# Editing a nanobody against 4a-hydroxytetrahydrobiopterin dehydratase

The target is 4a-hydroxytetrahydrobiopterin dehydratase from Actinomycetes: MADELTPLTDPEIDERLKDLPGWSRAGDEITRTFSIRYHGGVALIVHVADIERLIGHHADIDLRRGSVRFGITTHDVGHKLTEADFDLARRIDGVAAAHGAV

The starting nanobody, numbered sequentially rather than by an antibody scheme: EVQLQASGGGLVQPGGSLRLSCAASGIILSSNILSWYRQAPGKQREVVATISTSGGTFYQDSVEGRFTISRDMAKNTVYLQMNSLKPEDTAVYFCNALSLLRGVEAYWGQGTQVTVSS

Co-folded model of the target and the binder:
């Protein structure tokens, strides 16, 4: 719990990204864009929001025709990357697979 | 031990209906994202329908409007109602649970055969 909200160092971030193909770092945010038709994207977002409510951590979400982008950072520690961001990213990948998103 | 057992498949004519059941043990349905997948001979397994912990649903385009996913918490069972069946729906159907309580753990059941033929 407390360790999940501790800002990670650059080497720690690089190590975690190795296990998350498809995710990339943009400054103090990790991000991934999934290809999925619009209504599938809406369903994906609702189901990710379900997880976000349960774990208390949220992504920035951009819905477009044909894609959904997730951007994750920890606002509580001044928009730095923490273990909570990577935990949410892993969960998003699982939900995306359950929706046929690539 | 988590166990998911899909049942209710069979041979049905085009236009017919089937209801698949997936009895679960060792998991709590309200803490899992639940899905039906199918695999036709020589094809990759694909997601067909998904129901979230809050009850929101997703359907593959080819089945939307014909299939309905649902769950019964008292029976710890997930259902797939399949109406207006077509030959291309022929496949082995599997249920899947994605745990929200213990990281990202997925559980698969044994499948049930659905055959749509004249």
């Amino acid at each position: 719990m407390a360790d999940e909200l501790t800002p990670l160092t650059d080497p720690e971030i690089d190590e975690r990204l190795k296990d998350l193909p498809g995710w990339s770092r943009a400054g103090d945010e990790i991000t991934r864009t999934f290809s999925i038709r619009y209504h599938g994207g809406v369903a994906l977002i609702v189901h990710v929001a379900d997880i976000e409510r349960l774990i208390g951590h949220h992504a920035d979400i951009d819905l477009r025709r044909g894609s959904v982008r997730f951007g994750i950072t920890t606002h509580d520690v001044g928009h730095k990357l923490t273990e909570a961001d990577f935990d949410l990213a892993r969960r998003i990948d699982g939900v995306a697979a359950a929706h046929g998103a690539v | 031990e988590v166990q998911l057992q899909a049942s209710g498949g069979g041979l049905v004519q085009p236009g017919g209906s089937l209801r698949l059941s997936c009895a679960a043990s060792g998991i709590i349905l309200s803490s899992n994202i639940l899905s039906w997948y199918r695999q036709a001979p020589g094809k990759q397994r694909e997601v067909v329908a998904t129901i979230s912990t809050s009850g929101g649903t997703f359907y593959q385009d080819s089945v939307e409007g014909r299939f309905t996913i649902s769950r019964d918490m008292a029976k710890n069972t997930v259902y797939l109602q399949m109406n207006s069946l077509k030959p291309e729906d022929t496949a082995v159907y599997f249920c899947n649970a994605l745990s929200l309580l213990r990281g990202v753990e997925a559980y698969w059941g044994q499948g049930t055969q659905v055959t749509v033929s004249s």

All structures and binding outcomes here come from computational prediction, not from measurement.

## Trial 1

The starting design has no reliable placement on the target, so its contacts are unknown. What does I33G+F58Y+R102P, one edit in each CDR loop, do?

Predicted binding is weaker, and the start remains the running best. The variant is also unplaced, so contacts cannot explain the difference.

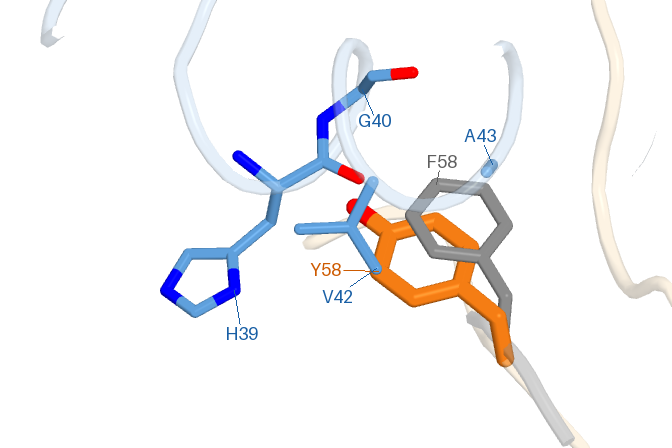
F58Y near target His39, Gly40 and Ala43, with the old binder laid onto the new pose (old side chain gray, new one orange, target residues blue). In every panel, a dashed line is a polar contact in that particular model; the description keeps to bonds found in a majority of the models.

## Trial 2

How does S52E+T53N+L98H fare, changing two CDR2 residues and one in CDR3, none with known contacts?

Predicted affinity falls, and the edits are dropped. The nanobody still has no dependable position, which leaves the cause open.

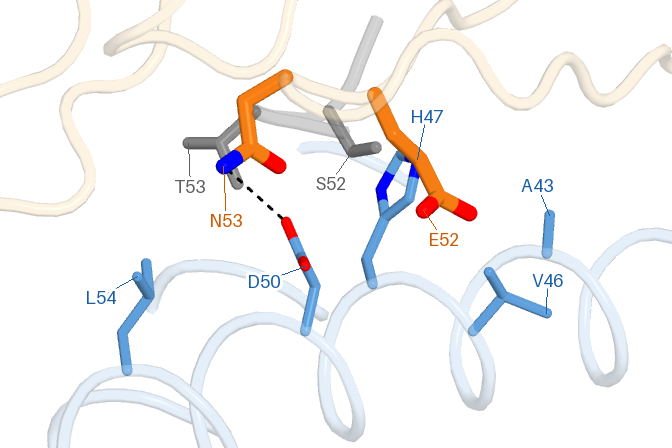
S52E+T53N near target His47, Asp50 and Leu54.

## Trial 3

What if the same CDR2 pair, Ser52 and Thr53, receives S52T+T53L?

This variant is expected to be a stronger binder and becomes the running best. The nanobody now settles on a largely helical site, with Thr52 against target His47 and Leu53 grazing target Ile51 and Leu54. The added nonpolar surface plausibly suits this partly hydrophobic patch, though neither edit can be credited alone.

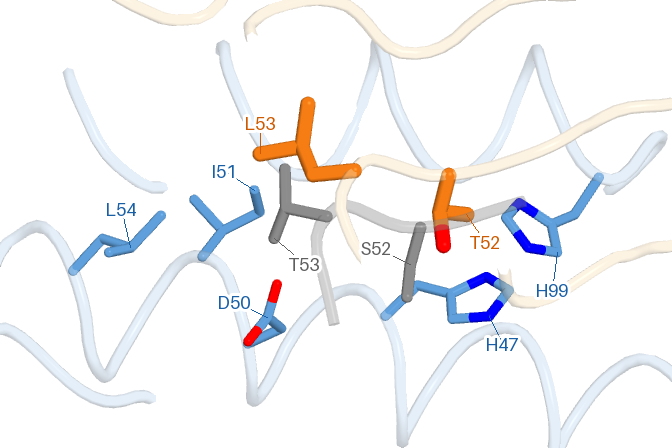
S52T+T53L beside target His47, Ile51 and Leu54.

## Trial 4

Binder Phe58 rests against target Gly40 and His99, while Val104 in CDR3 lies against target Arg90 and Arg91. What follows from F58L+V104P?

The modelled interface deteriorates sharply, and the edits are discarded. No reliable placement survives. Leucine may fill the aromatic ring's space poorly, or proline may distort CDR3.

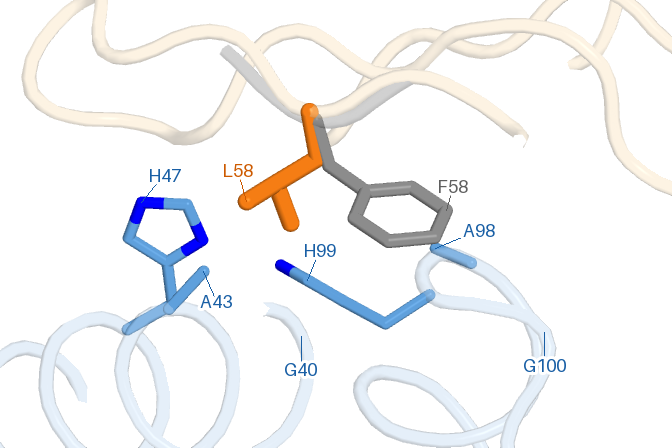
F58L near target Gly40 and His99, with the variant laid onto the earlier pose.

## Trial 5

What happens with V104Q alone, which puts a polar amide where valine meets target Arg90 and Arg91?

Predicted binding is much weaker, so Val104 stays. The binding position becomes uncertain. In this sequence context, compact valine may fit the nonpolar stems of the arginines more readily than flexible glutamine.

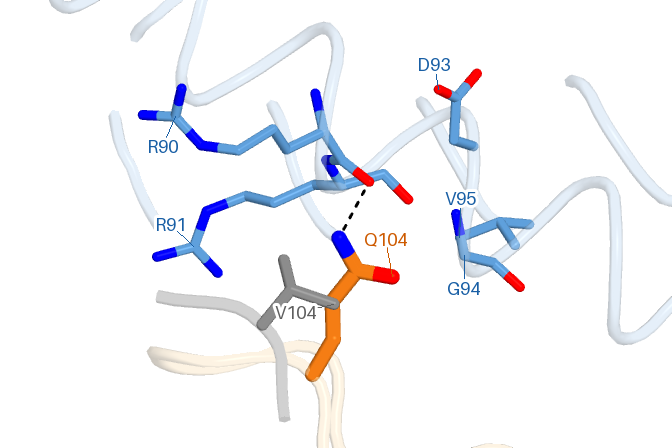
V104Q near target Arg90, Arg91 and Gly94.

## Trial 6

Binder Gly56 in CDR2 brushes target His47, and binder Arg102 has no consistent partner. How does G56M+R102N compare with the running best?

Predicted affinity falls steeply, and neither edit is kept. The variant has no clear placement. Methionine could crowd His47 or restrict a turn that needs glycine, but the loss of Arg102 could also matter.

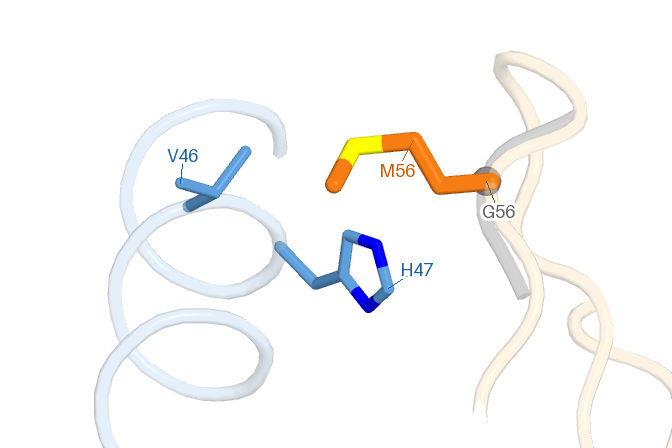
G56M near target Val46 and His47, overlaid on the earlier pose.

## Trial 7

Binder Thr52 contacts target His47, and binder Phe58 contacts target Gly40 and His99. What does T52Y+F58T do?

It is predicted to impair binding severely and is set aside. Contacts can no longer be assigned. Tyrosine may be too large beside His47, while threonine may leave a gap at position 58.

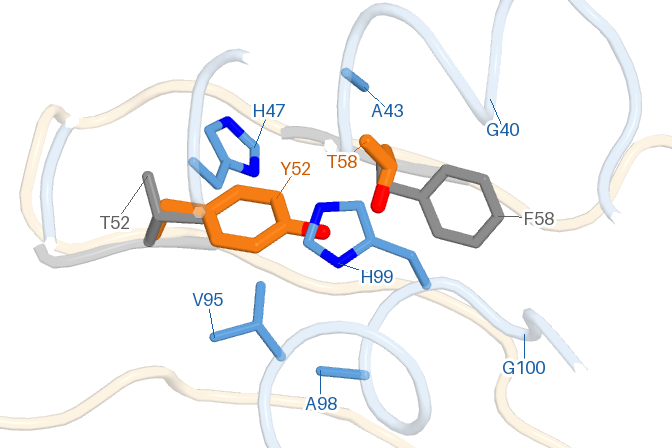
T52Y+F58T near target Gly40, His47 and His99, overlaid on the earlier pose.

## Trial 8

What results when F58P alone replaces the aromatic ring lying against target Gly40 and His99?

The variant is expected to be a far weaker binder, so Phe58 stays. The nanobody loses its defined position, perhaps because the rest of this interface cannot make up for the smaller contact surface.

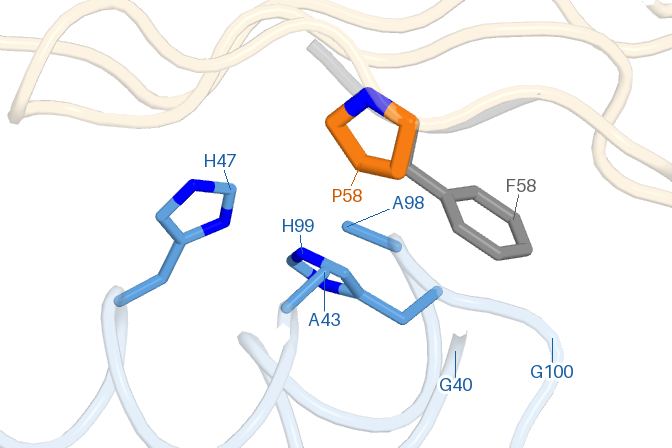
F58P near target Gly40 and His99, overlaid on the earlier pose.

## Trial 9

In CDR3, Leu98 sits on target Gly94, and Val104 meets target Arg90 and Arg91. What is the effect of L98M+V104F?

Predicted binding is far weaker, and the running best is unchanged. No trustworthy arrangement emerges. The longer or bulkier side chains may hold CDR3 away from the helix, although their effects cannot be separated.

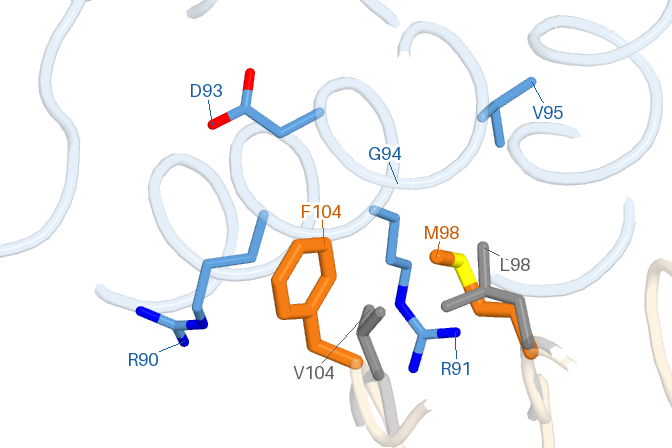
L98M+V104F near target Arg90, Arg91 and Gly94, overlaid on the earlier pose.

## Trial 10

Thr50 in CDR2 touches target Ala98 and hydrogen-bonds to its backbone, whereas binder Arg102 makes no lasting contact. How does T50A+R102P fare?

The modelled interface deteriorates greatly, and both edits are dropped. The placement is again unresolved. Alanine lacks the hydroxyl needed for that hydrogen bond, but proline's constraint on CDR3 could equally be responsible.

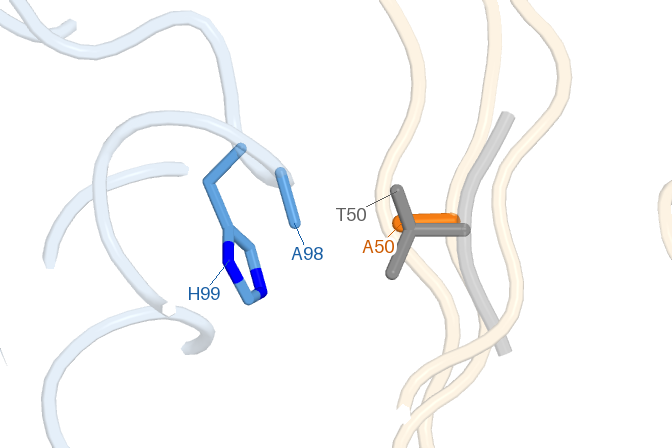
T50A beside target Ala98 and His99.

## Trial 11

Leu100 in CDR3 lies against target Ile51, and its backbone hydrogen-bonds to target Arg91. Binder Phe58 still meets target Gly40 and His99, and binder Val104 meets target Arg90 and Arg91. What does F58P+L100Q+V104Q do?

Predicted affinity rises, and all three edits join the running best. Pro58 retains the His99 contact. Gln100 gives up Ile51 but keeps the backbone bond and adds a side-chain hydrogen bond to Arg91. Gln104 rests on Arg91 and hydrogen-bonds to target Asp87. The backbone of binder Leu53 also gains a hydrogen bond to target His47.

The two amides plausibly suit this charged stretch of helix. Since F58P and V104Q each greatly impair predicted binding alone, their effects appear to depend on context. L100Q may enable them, but it is not tested separately.

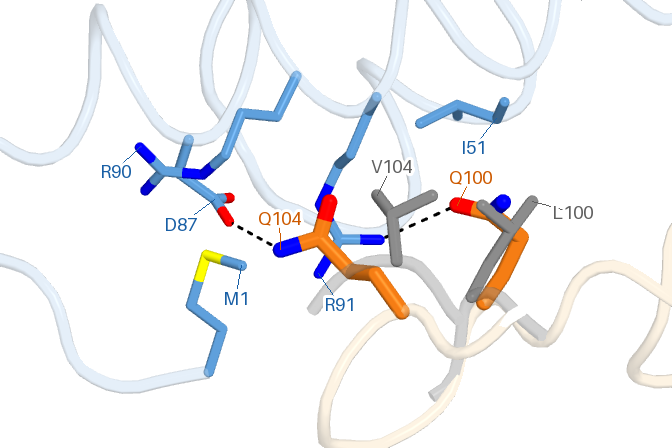
L100Q+V104Q near target Ile51, Asp87, Arg90 and Arg91.

## Trial 12

Ser35 in CDR1 makes only glancing contact with target Ala98. What comes of S35E?

The edit is predicted to impair binding greatly and is not kept. The nanobody no longer settles in place, possibly because a long, charged side chain is hard to bury beside alanine.

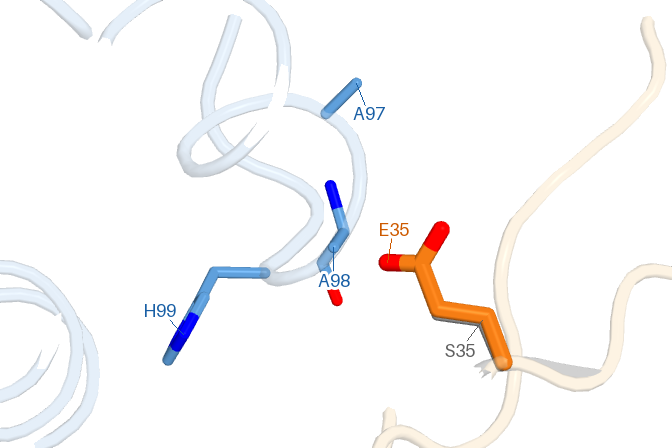
S35E near target Ala97, Ala98 and His99, overlaid on the earlier pose.

## Trial 13

Asn32 in CDR1 has no persistent contact with the target. What does N32S change?

Predicted binding is much stronger, making this the running best. Ser32 has no regular target partner either, and binder Gln100 loses its backbone bond to target Arg91. The contacts do not explain the gain; an effect on loop shape is one possibility.

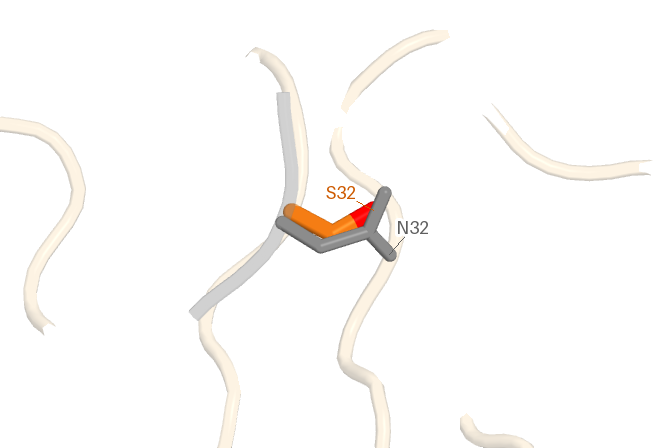
N32S, with no target residue close enough to be drawn.

## Trial 14

Arg102 in CDR3 likewise lacks a persistent target contact. What does R102P do alone?

Predicted affinity falls sharply, so Arg102 stays. The complex becomes ill-defined, with no direct Arg102 contact to account for it. Proline may bend the loop carrying Gln100 and Gln104, or the lost charge may matter. This edit could also have contributed in trials 1 and 10.

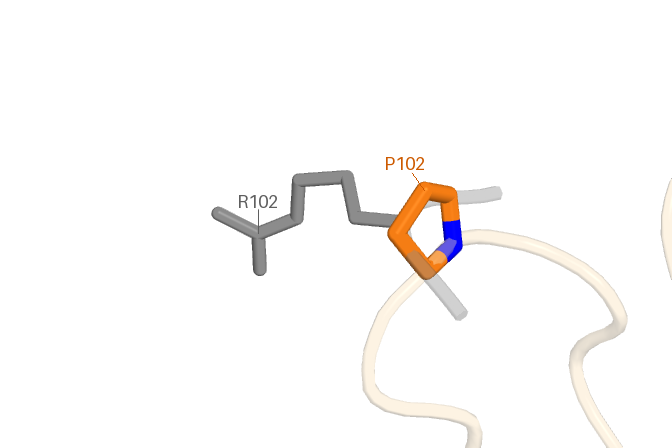
R102P, with no target residue near enough to show.

## Trial 15

Binder Leu98 covers target Gly94. How does L98T fare?

The result is expected to be a much weaker binder and is discarded. Its position on the target is uncertain. Glycine leaves a shallow hollow on a helix, which leucine probably fills better than short, polar threonine.

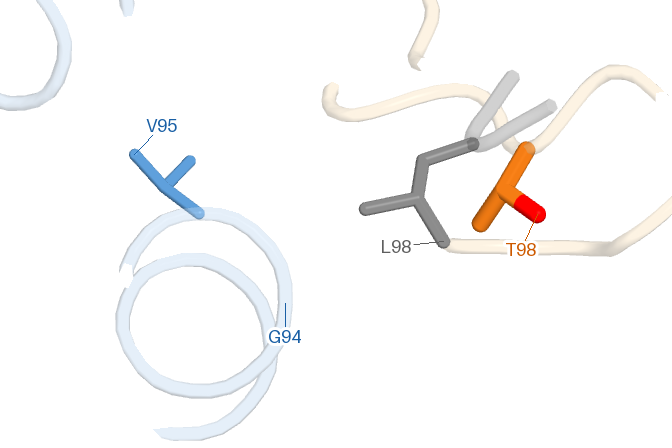
L98T beside target Gly94 and Val95.

## Trial 16

Binder Thr52 leans against target His47. What follows from T52W?

The modelled interface deteriorates severely, and Thr52 is retained. No dependable placement remains. Together with the tyrosine in trial 7, this suggests too little room for a large aromatic ring.

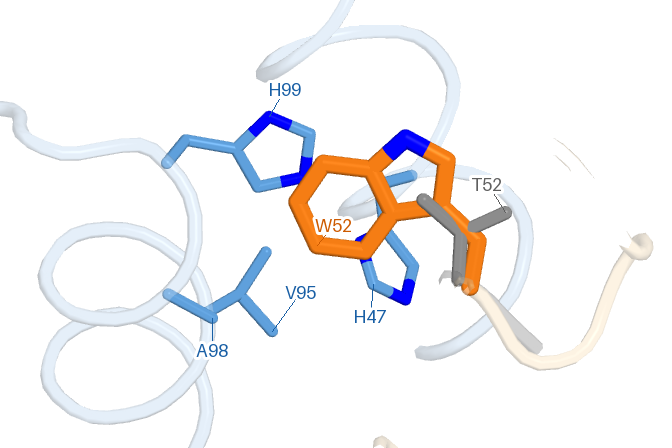
T52W near target His47, Val95 and His99, overlaid on the earlier pose.

## Trial 17

Binder Leu53 contacts target His47 and Ile51, and its backbone hydrogen-bonds to His47. What does L53R do?

Predicted binding is far weaker, so Leu53 stays. The new contacts cannot be read reliably. Although target Asp50 is nearby, this patch seems to prefer a hydrophobic side chain to a long, charged one.

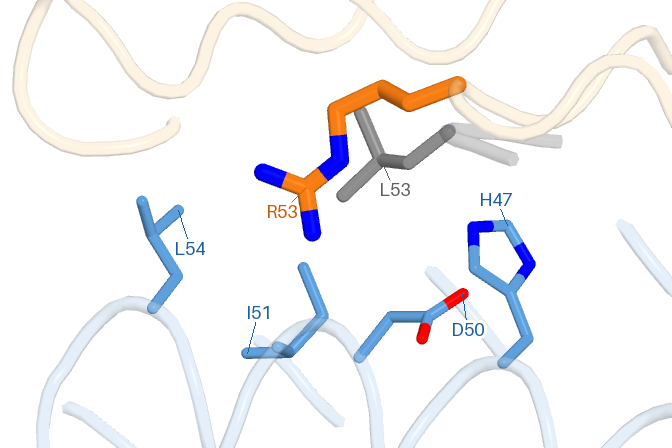
L53R near target His47, Asp50 and Ile51, overlaid on the earlier pose.

## Trial 18

Binder Ser35 skims target Ala98. What happens when S35T adds a methyl group?

Predicted affinity falls, and Ser35 is kept. Thr35 still skims Ala98, but binder Thr50 loses its packing against that residue, and binder Pro58 loses its packing against target His99. The extra bulk may nudge the surfaces apart.

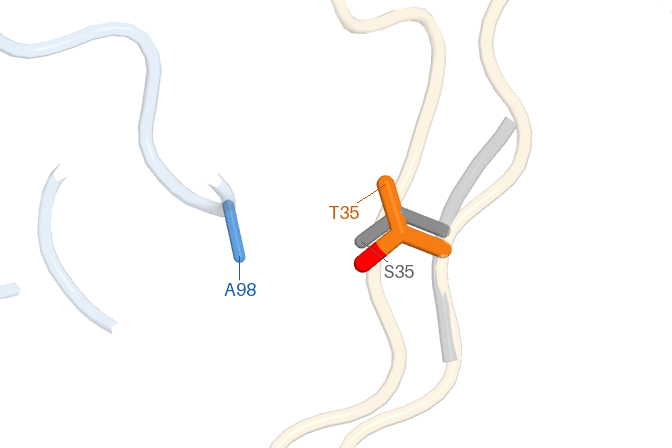
S35T beside target Ala98.

## The final design and what the target wants

The overall best is the design from trial 13, carrying N32S+S52T+T53L+F58P+L100Q+V104Q: EVQLQASGGGLVQPGGSLRLSCAASGIILSSSILSWYRQAPGKQREVVATITLSGGTPYQDSVEGRFTISRDMAKNTVYLQMNSLKPEDTAVYFCNALSQLRGQEAYWGQGTQVTVSS

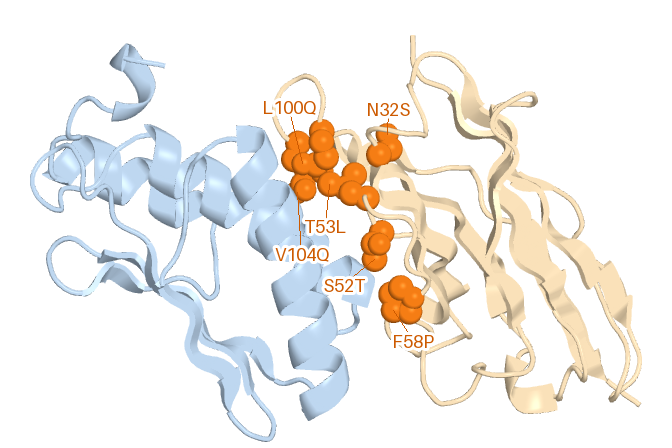
The final complex, with the target pale blue, the binder pale orange and side chains that differ from the start as orange spheres.

It is expected to be a far stronger binder than the start, though its interface is modelled with only moderate confidence.

Around target His47 and Ile51, the predictions favor compact Thr52 and hydrophobic Leu53 on the binder, whose Ile33 also touches His47. At target Ala98 and His99 they favor a close fit from the binder's small Ser35, hydrogen-bonding Thr50, framework Val47 and Pro58. Framework Asp61 adds a salt bridge to target Arg37.

In CDR3, they favor nonpolar Leu98 over target Gly94, and amides near the target's arginines. In the final model, Gln100 touches target Ile51 and hydrogen-bonds to target Arg91, while Gln104 lies against Arg91 and hydrogen-bonds to the backbone of target Arg90. Pro58 and Gln104 are favored only as part of the set with Gln100.

The predictions argue against extra bulk at binder position 35, large aromatics at 52, arginine at 53 and a short polar residue at 98. Positions without direct contacts count too: serine is favored at 32, and proline is disfavored at 102.